# Designing a nanobody against intraflagellar transport protein 81 homolog

Our target is intraflagellar transport protein 81 homolog, from Strongyloidea, possibly a single domain: MSLDSLNFIIQNLNSPPFNCNTSLIAFDLWSPTTLLQQLSDVISWITQTDNVDVTKETPDETALRLLYYLKILKFNPPTDIDDLEEWRSGLVEGAKRSVYPVLFYIFSNVEILKQRAYLAKYLVKVVPFCF

Our starting nanobody, numbered sequentially like the target: QVQLVESGGGLVQAGGSLRLSCAASRSISIFWLMGWYRQAPGKQRELVADIFLDGGTIYADSVKGRFTIARDNAKNTAYLQMNSLKPEDTAVYYCNADEPDKLFGDLWGQGTQVTVSS

Backbone model:
Amino acid sequence: MSLDSLNFIIQNLNSPPFNCNTSLIAFDLWSPTTLLQQLSDVISWITQTDNVDVTKETPDETALRLLYYLKILKFNPPTDIDDLEEWRSGLVEGAKRSVYPVLFYIFSNVEILKQRAYLAKYLVKVVPFCF
Amino acid sequence: QVQLVESGGGLVQAGGSLRLSCAASRSISIFWLMGWYRQAPGKQRELVADIFLDGGTIYADSVKGRFTIARDNAKNTAYLQMNSLKPEDTAVYYCNADEPDKLFGDLWGQGTQVTVSS
Repeated sequence: MSLDSLNFIIQNLNSPPFNCNTSLIAFDLWSPTTLLQQLSDVISWITQTDNVDVTKETPDETALRLLYYLKILKFNPPTDIDDLEEWRSGLVEGAKRSVYPVLFYIFSNVEILKQRAYLAKYLVKVVPFCF
Repeated sequence: QVQLVESGGGLVQAGGSLRLSCAASRSISIFWLMGWYRQAPGKQRELVADIFLDGGTIYADSVKGRFTIARDNAKNTAYLQMNSLKPEDTAVYYCNADEPDKLFGDLWGQGTQVTVSS
């Protein structure tokens, strides 16, 4: 992820409603759980749903919930990902390589994504991923 | 594999109208969302309009009131009616469709050129 893209994410996280008051160095040091919780809160914000405490979910519960919303928002993982299962595992572990592209996508498309999330209610069903 | 084919593009005078069609090789009732995007030279591809399976629609601000998206599931076709065309509407227009059960990978057409002359 480019430095400009990362600064864009931080600018948005420092803005209402998140007001994280973070910097490049501080943000780089966030724990995977903190980063995952922030992603969950951003997704709740754009979809106008209640925040969910990720520490009270199993990884499978987190995966199903986040993937459902990412489908509604029409997020596609970066084209350089060869294994969607590895990307999915990174997402629920709070890995930067999985989380940062989602944050960038949401903050780049706020107006359209709010409308899409509002209109998509009950139109999308994510089938449980089988291994 | 489902294919999307756009048609109806061409050259039109400012103030004129065009109707774009996006024909699918299989039923479009499987798509929870279909849409039209456009890309002008030197610009990013942008959303023009979305239509949901239940009939809800979204329009870009630049086309509201002038463009209408529709889908006809019986004909496996989505349409974009473009009225009051302006030179700034000149672009390649792409059809997009997305399935509810596939996690990733929406479908794109190859595009149709629309050119609006003054």

Every structure and binding outcome you will see is predicted, not measured.

## 1. D54→R, N96→I, E99→I

In the nanobody, D54 rests against target L123, while N96 and the backbone of E99 hydrogen-bond to target K74 and K71, respectively. The sequence containing all three substitutions is predicted to bind far more loosely. No reliable pose emerges. Losing two acids and an amide may suit this lysine-rich surface poorly, but we cannot separate their effects.

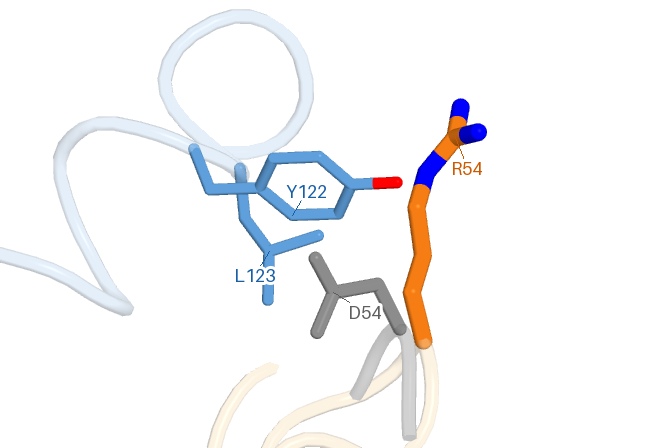
D54→R beside target Y122 and L123, with the old side chain gray, the new one orange and target residues blue. In every panel, a dashed line is a polar contact in that particular model; the text counts only contacts that most of the models share.

## 2. W32→V

In CDR1, W32 packs against target I72 and A120. If valine is introduced, the predicted verdict is severe impairment. The candidate finds no convincing pose, probably because valine cannot fill the space of tryptophan's broad ring.

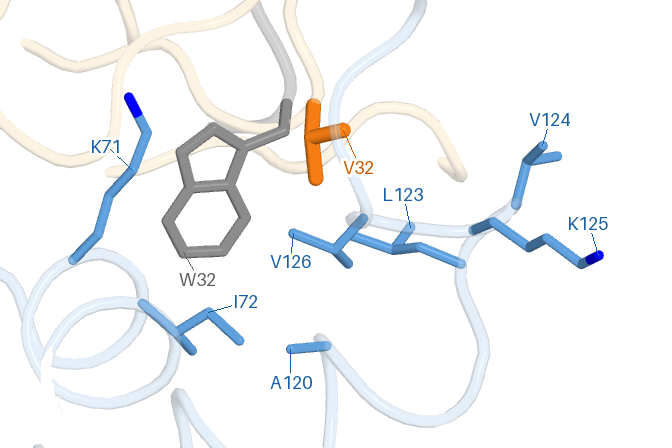
W32→V with target residues including I72 and A120.

## 3. E99→D

Back in CDR3, E99 holds target K71 through its backbone. As I read the prediction, E99→D is a loss for binding. Aspartate only grazes K71, and neighboring D98 loses its salt bridge to that lysine. Nanobody L103 and F104 gain contacts, so the shorter side chain seems to rearrange the loop.

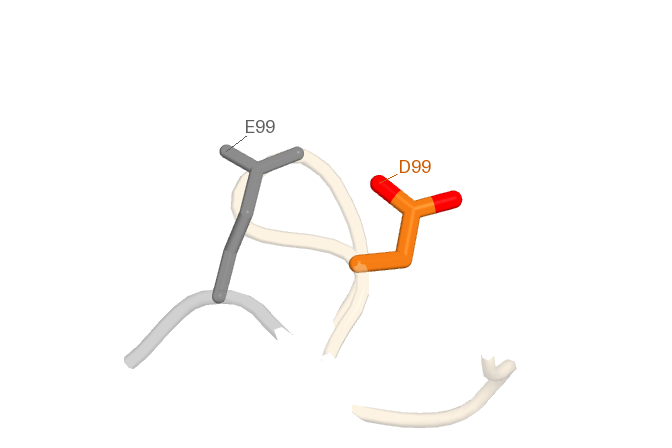
E99→D, with the old binder laid onto the new pose.

## 4. N96→E

N96 hydrogen-bonds to target K74. The sequence containing N96→E is expected to bind more loosely. Yet both E96 and nanobody D98 now form salt bridges to K74. With D106 already there, perhaps too many acids crowd one lysine.

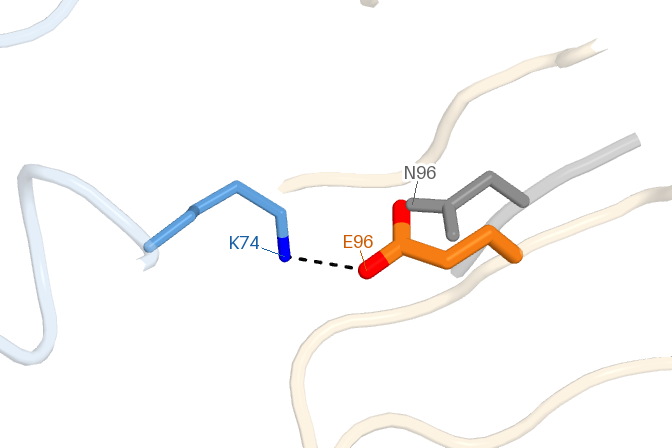
N96→E beside target K74.

## 5. L53→S

In CDR2, L53 just brushes target L123. If serine is introduced, the computed verdict is improvement, and this becomes the running best. Serine also barely reaches L123, but nanobody W32 now packs against it. Trimming a little-used leucine may let the loops settle.

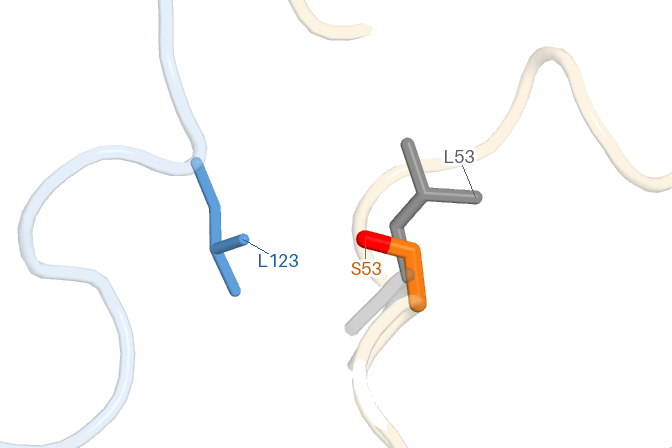
L53→S near target L123.

## 6. D106→Q

CDR3's D106 forms a salt bridge with target K74. I read D106→Q as a predicted loss for binding. Glutamine hydrogen-bonds to target N76 and the K74 backbone, while nanobody W32 leaves target L123. In this setting, the new bonds apparently fail to repay the lost charge pair.

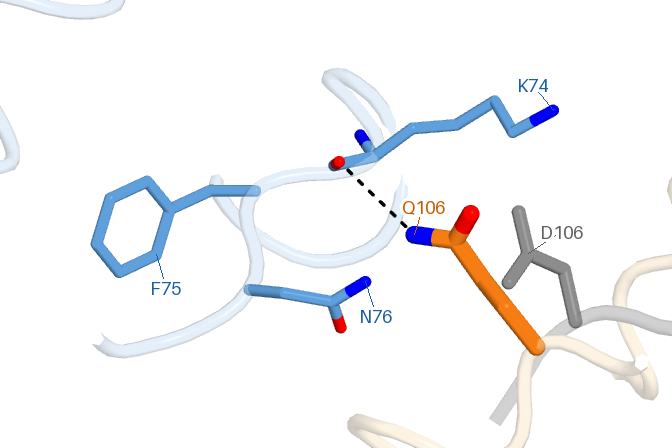
D106→Q with target K74, F75 and N76.

## 7. D101→G, L103→Y, D106→Q

In CDR3, D101 grazes target K125, L103 packs on target L67, and D106 pairs with K74. The sequence containing these substitutions is modelled to bind more loosely. Glycine makes no lasting contact, tyrosine adds target F131, and glutamine again gives up the salt bridge. That last substitution could account for the decline, as it did alone.

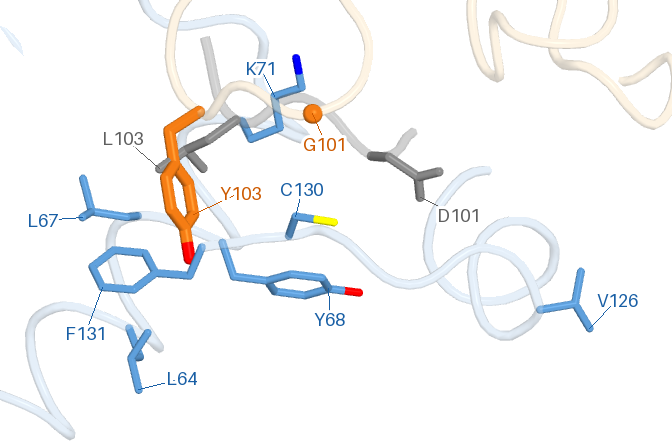
L103→Y and D101→G with target residues including L67, K71 and F131.

## 8. K102→N

Nanobody K102 hydrogen-bonds to target K71 through its backbone. If asparagine is introduced, the predicted verdict is impairment. That bond survives, but nanobody L103 slips off target L67, and W32 off L123. The lysine may help position its loop.

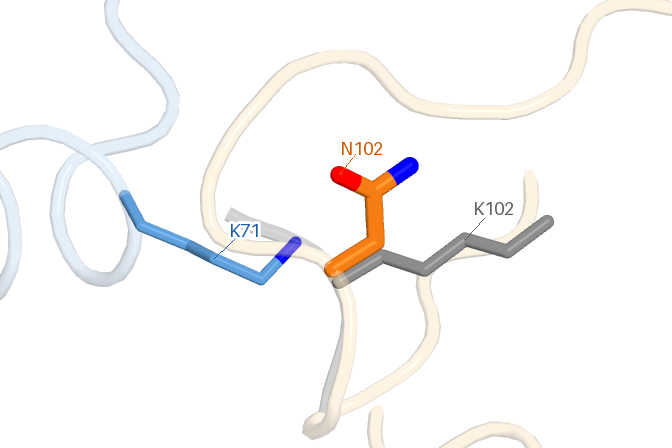
K102→N beside target K71.

## 9. D50→E, G56→S, L103→Y

In CDR2, D50 forms a salt bridge with target R116 and G56 has no steady partner; CDR3's L103 touches target L67. I read this candidate as a predicted non-event, so we keep the running best. Glutamate preserves the bridge, serine reaches target L119, and tyrosine trades L67 for F129. These changes may be harmless or may cancel out.

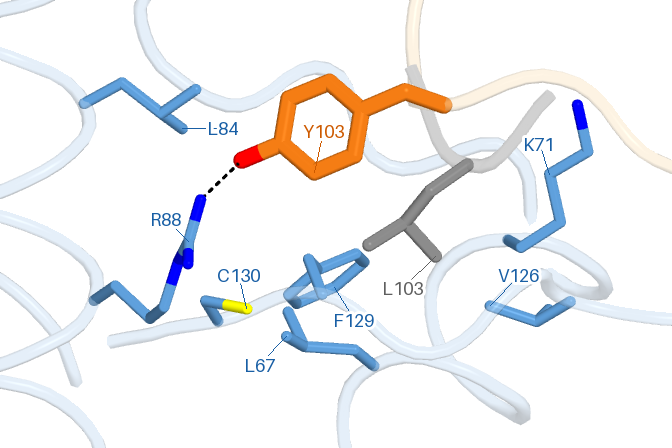
L103→Y with target residues including L67 and F129.

## 10. L33→Y, I58→L, D101→S

Nanobody L33 packs on target K74, I58 lies against target Q115, R116 and L119, and D101 skims K125. The sequence containing this trio is predicted to bind much more loosely. We get no trustworthy pose. Tyrosine's bulk or leucine's different branching could spoil the fit, though neither is tested alone.

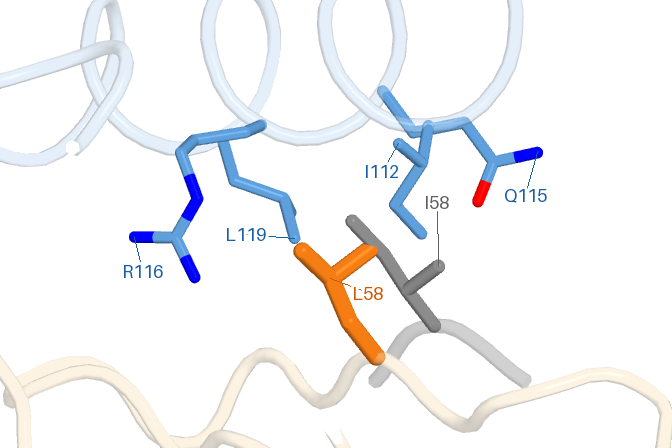
I58→L with target I112, Q115, R116 and L119.

## 11. P100→E

CDR3's P100 lightly touches target K71 and L123 through K125. If glutamate is introduced, the expected verdict is essentially no change, and we leave it aside. Its contacts are just as faint, suggesting that this loop can manage without proline's rigidity.

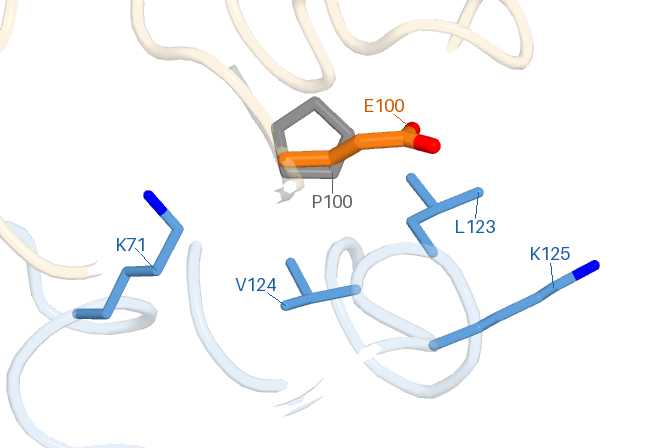
P100→E with target K71, L123, V124 and K125.

## 12. L33→I, P100→E, D101→G

L33 sits against target K74, while P100 and D101 hover near target K125. To my eye, the prediction is a gain for binding, and all three enter the running best. Isoleucine packs on both K74 and target R116, and framework Y37 hydrogen-bonds to R116. Glutamate now bonds to the K125 backbone, perhaps helped by the flexible glycine, which has no steady contact itself. P100→E alone was neutral, so the gain seems to need at least one companion.

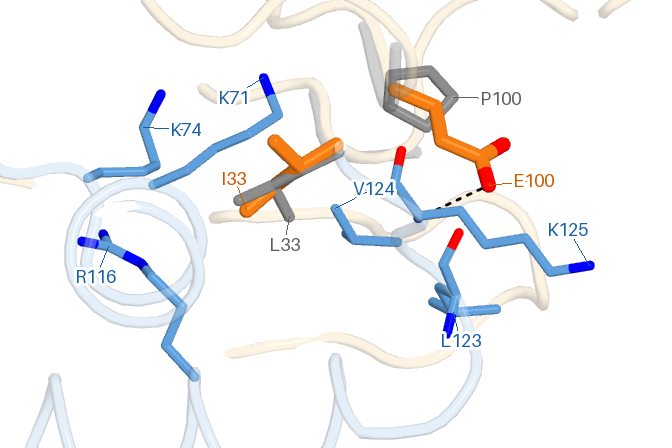
P100→E and L33→I with target residues including K74, R116 and K125.

## 13. D106→Q

We return to D106, still paired with target K74. The sequence containing D106→Q is now predicted to bind about as tightly as the running best, which stays. Glutamine makes the same bonds as in candidate 6, and nanobody Y37 also bonds to K74. The salt bridge's value evidently depends on its surroundings.

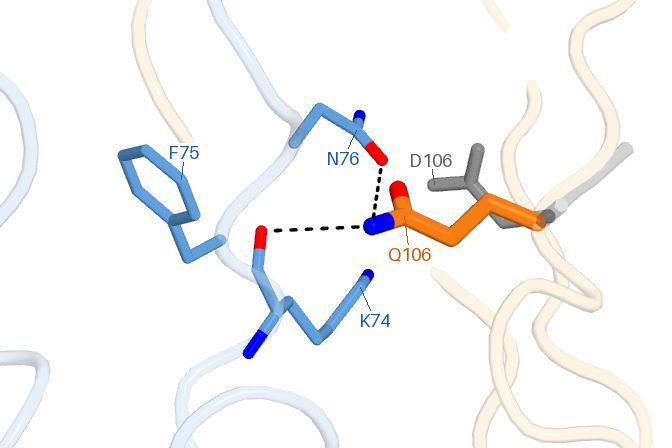
D106→Q beside target K74, F75 and N76.

## 14. G105→A

CDR3's G105 has no lasting target contact. If alanine is introduced, the modelled verdict is improvement, and we carry it forward. Alanine merely brushes target N76, while nanobody W32 gains packing on target K71. Replacing glycine may steady the loop.

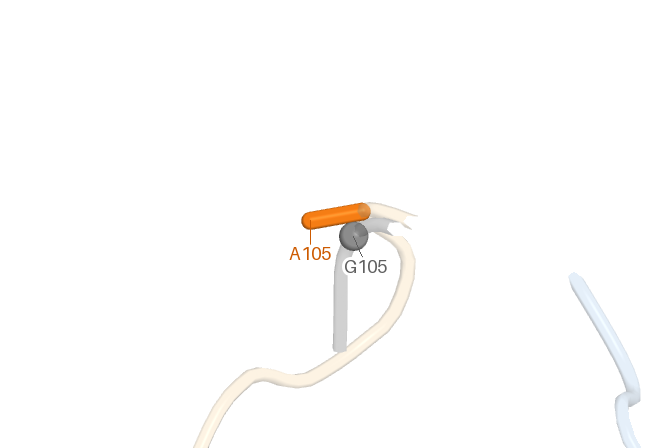
Close-up of G105→A, with no target residue near enough to draw.

## 15. L103→Y

Nanobody L103 now packs on target L67 and F129. The way I see it, L103→Y is a computed non-event, so leucine stays. Tyrosine keeps both partners, adds target K71 and V127, and hydrogen-bonds to the V127 backbone. Notice that extra contacts need not bring a predicted gain.

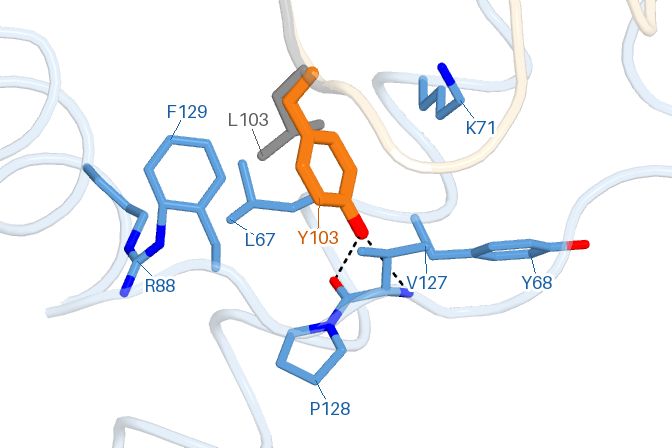
L103→Y with target residues including L67, K71, V127 and F129.

## 16. S53→L, E100→P, A105→G

Each of these nanobody residues touches the target only lightly: S53 at L123, E100 around K125, and A105 at N76. The sequence containing the three reversions is expected to bind far more loosely. No dependable pose remains, although the starting design had these very residues. The contacts do not explain this; perhaps the retained I33 and G101 need the newer loop shapes.

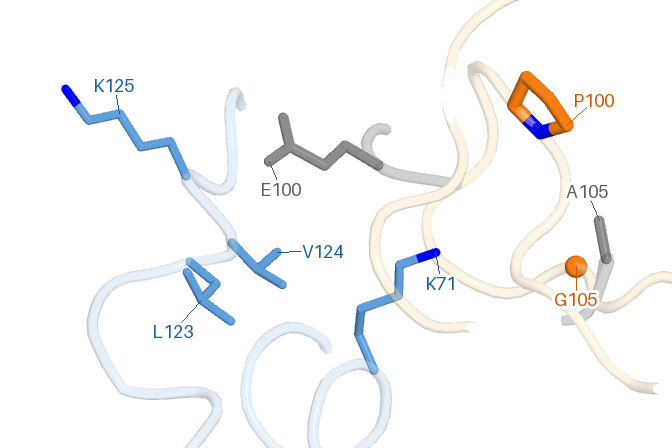
E100→P and A105→G, laid onto the earlier design's pose, with target K71, L123, V124 and K125.

## 17. D54→N

CDR2's D54 rests on target L123. If asparagine is introduced, the predicted verdict is little change, and we keep aspartate. The packing persists, suggesting that this contact needs no negative charge.

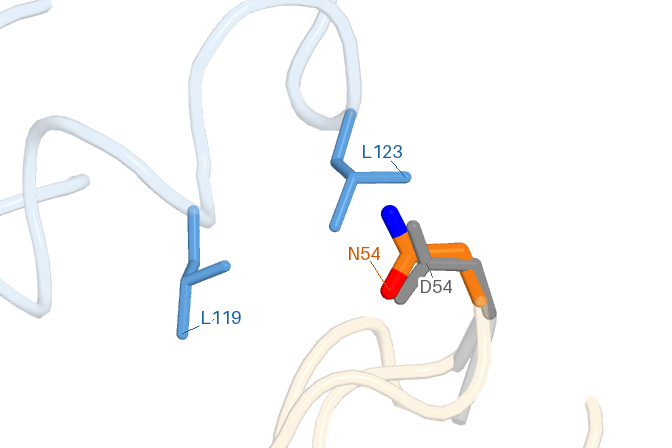
D54→N beside target L119 and L123.

## 18. A105→N

Nanobody A105 sits just within reach of target N76. I take A105→N as a predicted non-event, and alanine remains. Asparagine grazes N76 too, which fits the idea that having a side chain here matters more than its identity.

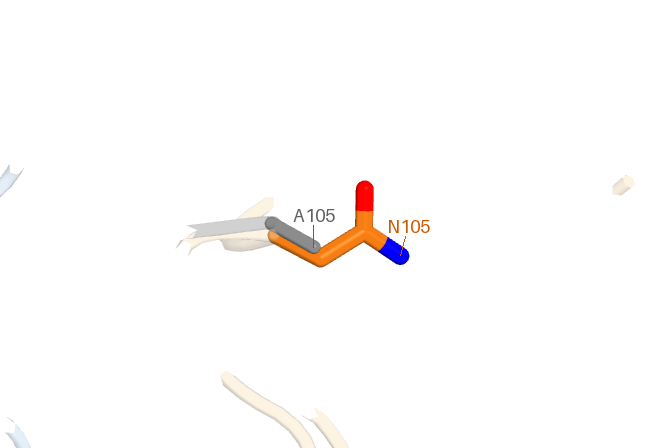
Close-up of A105→N, with no target residue near enough to draw.

## What this target wants

The overall best is candidate 14, carrying L33→I, L53→S, P100→E, D101→G and G105→A. It has a confidently modelled interface and is predicted to bind far better than the start.

Its sequence is: QVQLVESGGGLVQAGGSLRLSCAASRSISIFWIMGWYRQAPGKQRELVADIFSDGGTIYADSVKGRFTIARDNAKNTAYLQMNSLKPEDTAVYYCNADEEGKLFADLWGQGTQVTVSS

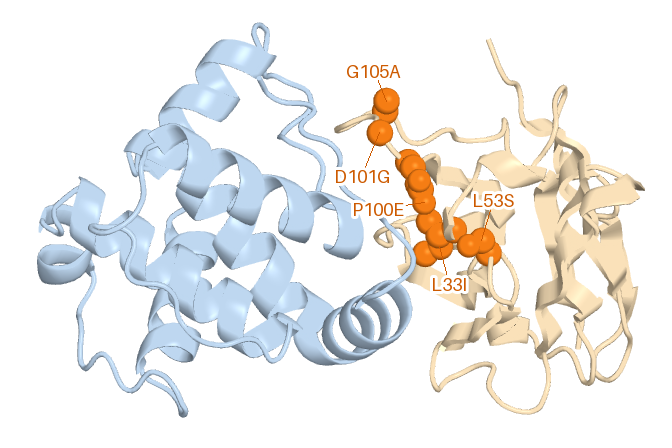
The final complex, target pale blue and nanobody pale orange, with side chains that differ from the start as orange spheres.

The predictions favor hydrophobic packing alongside well-placed polar partners. Nanobody W32 supplies a large ring against target I72, A120 and V124. F52 and I58 cover the helix around target R116 and L119, while L103 meets target L67 and F129, and F104 meets F75, P77, L84 and W87.

The target's basic residues each have partners: R116 takes nanobody D50 and Y37; K71 takes D98 and the backbones of E99 and K102; and K74 takes N96 and D106, whose charge is sometimes dispensable. I33 packs between K74 and R116. At the edges, the predictions favor serine at nanobody position 53 and alanine or asparagine at 105, with E100 and G101 kept alongside I33.

They argue against shrinking W32 to valine, shortening E99 or K102, and adding an acid at 96. Above all, they caution against judging a substitution by its new contacts alone, or assuming it behaves alike in every sequence.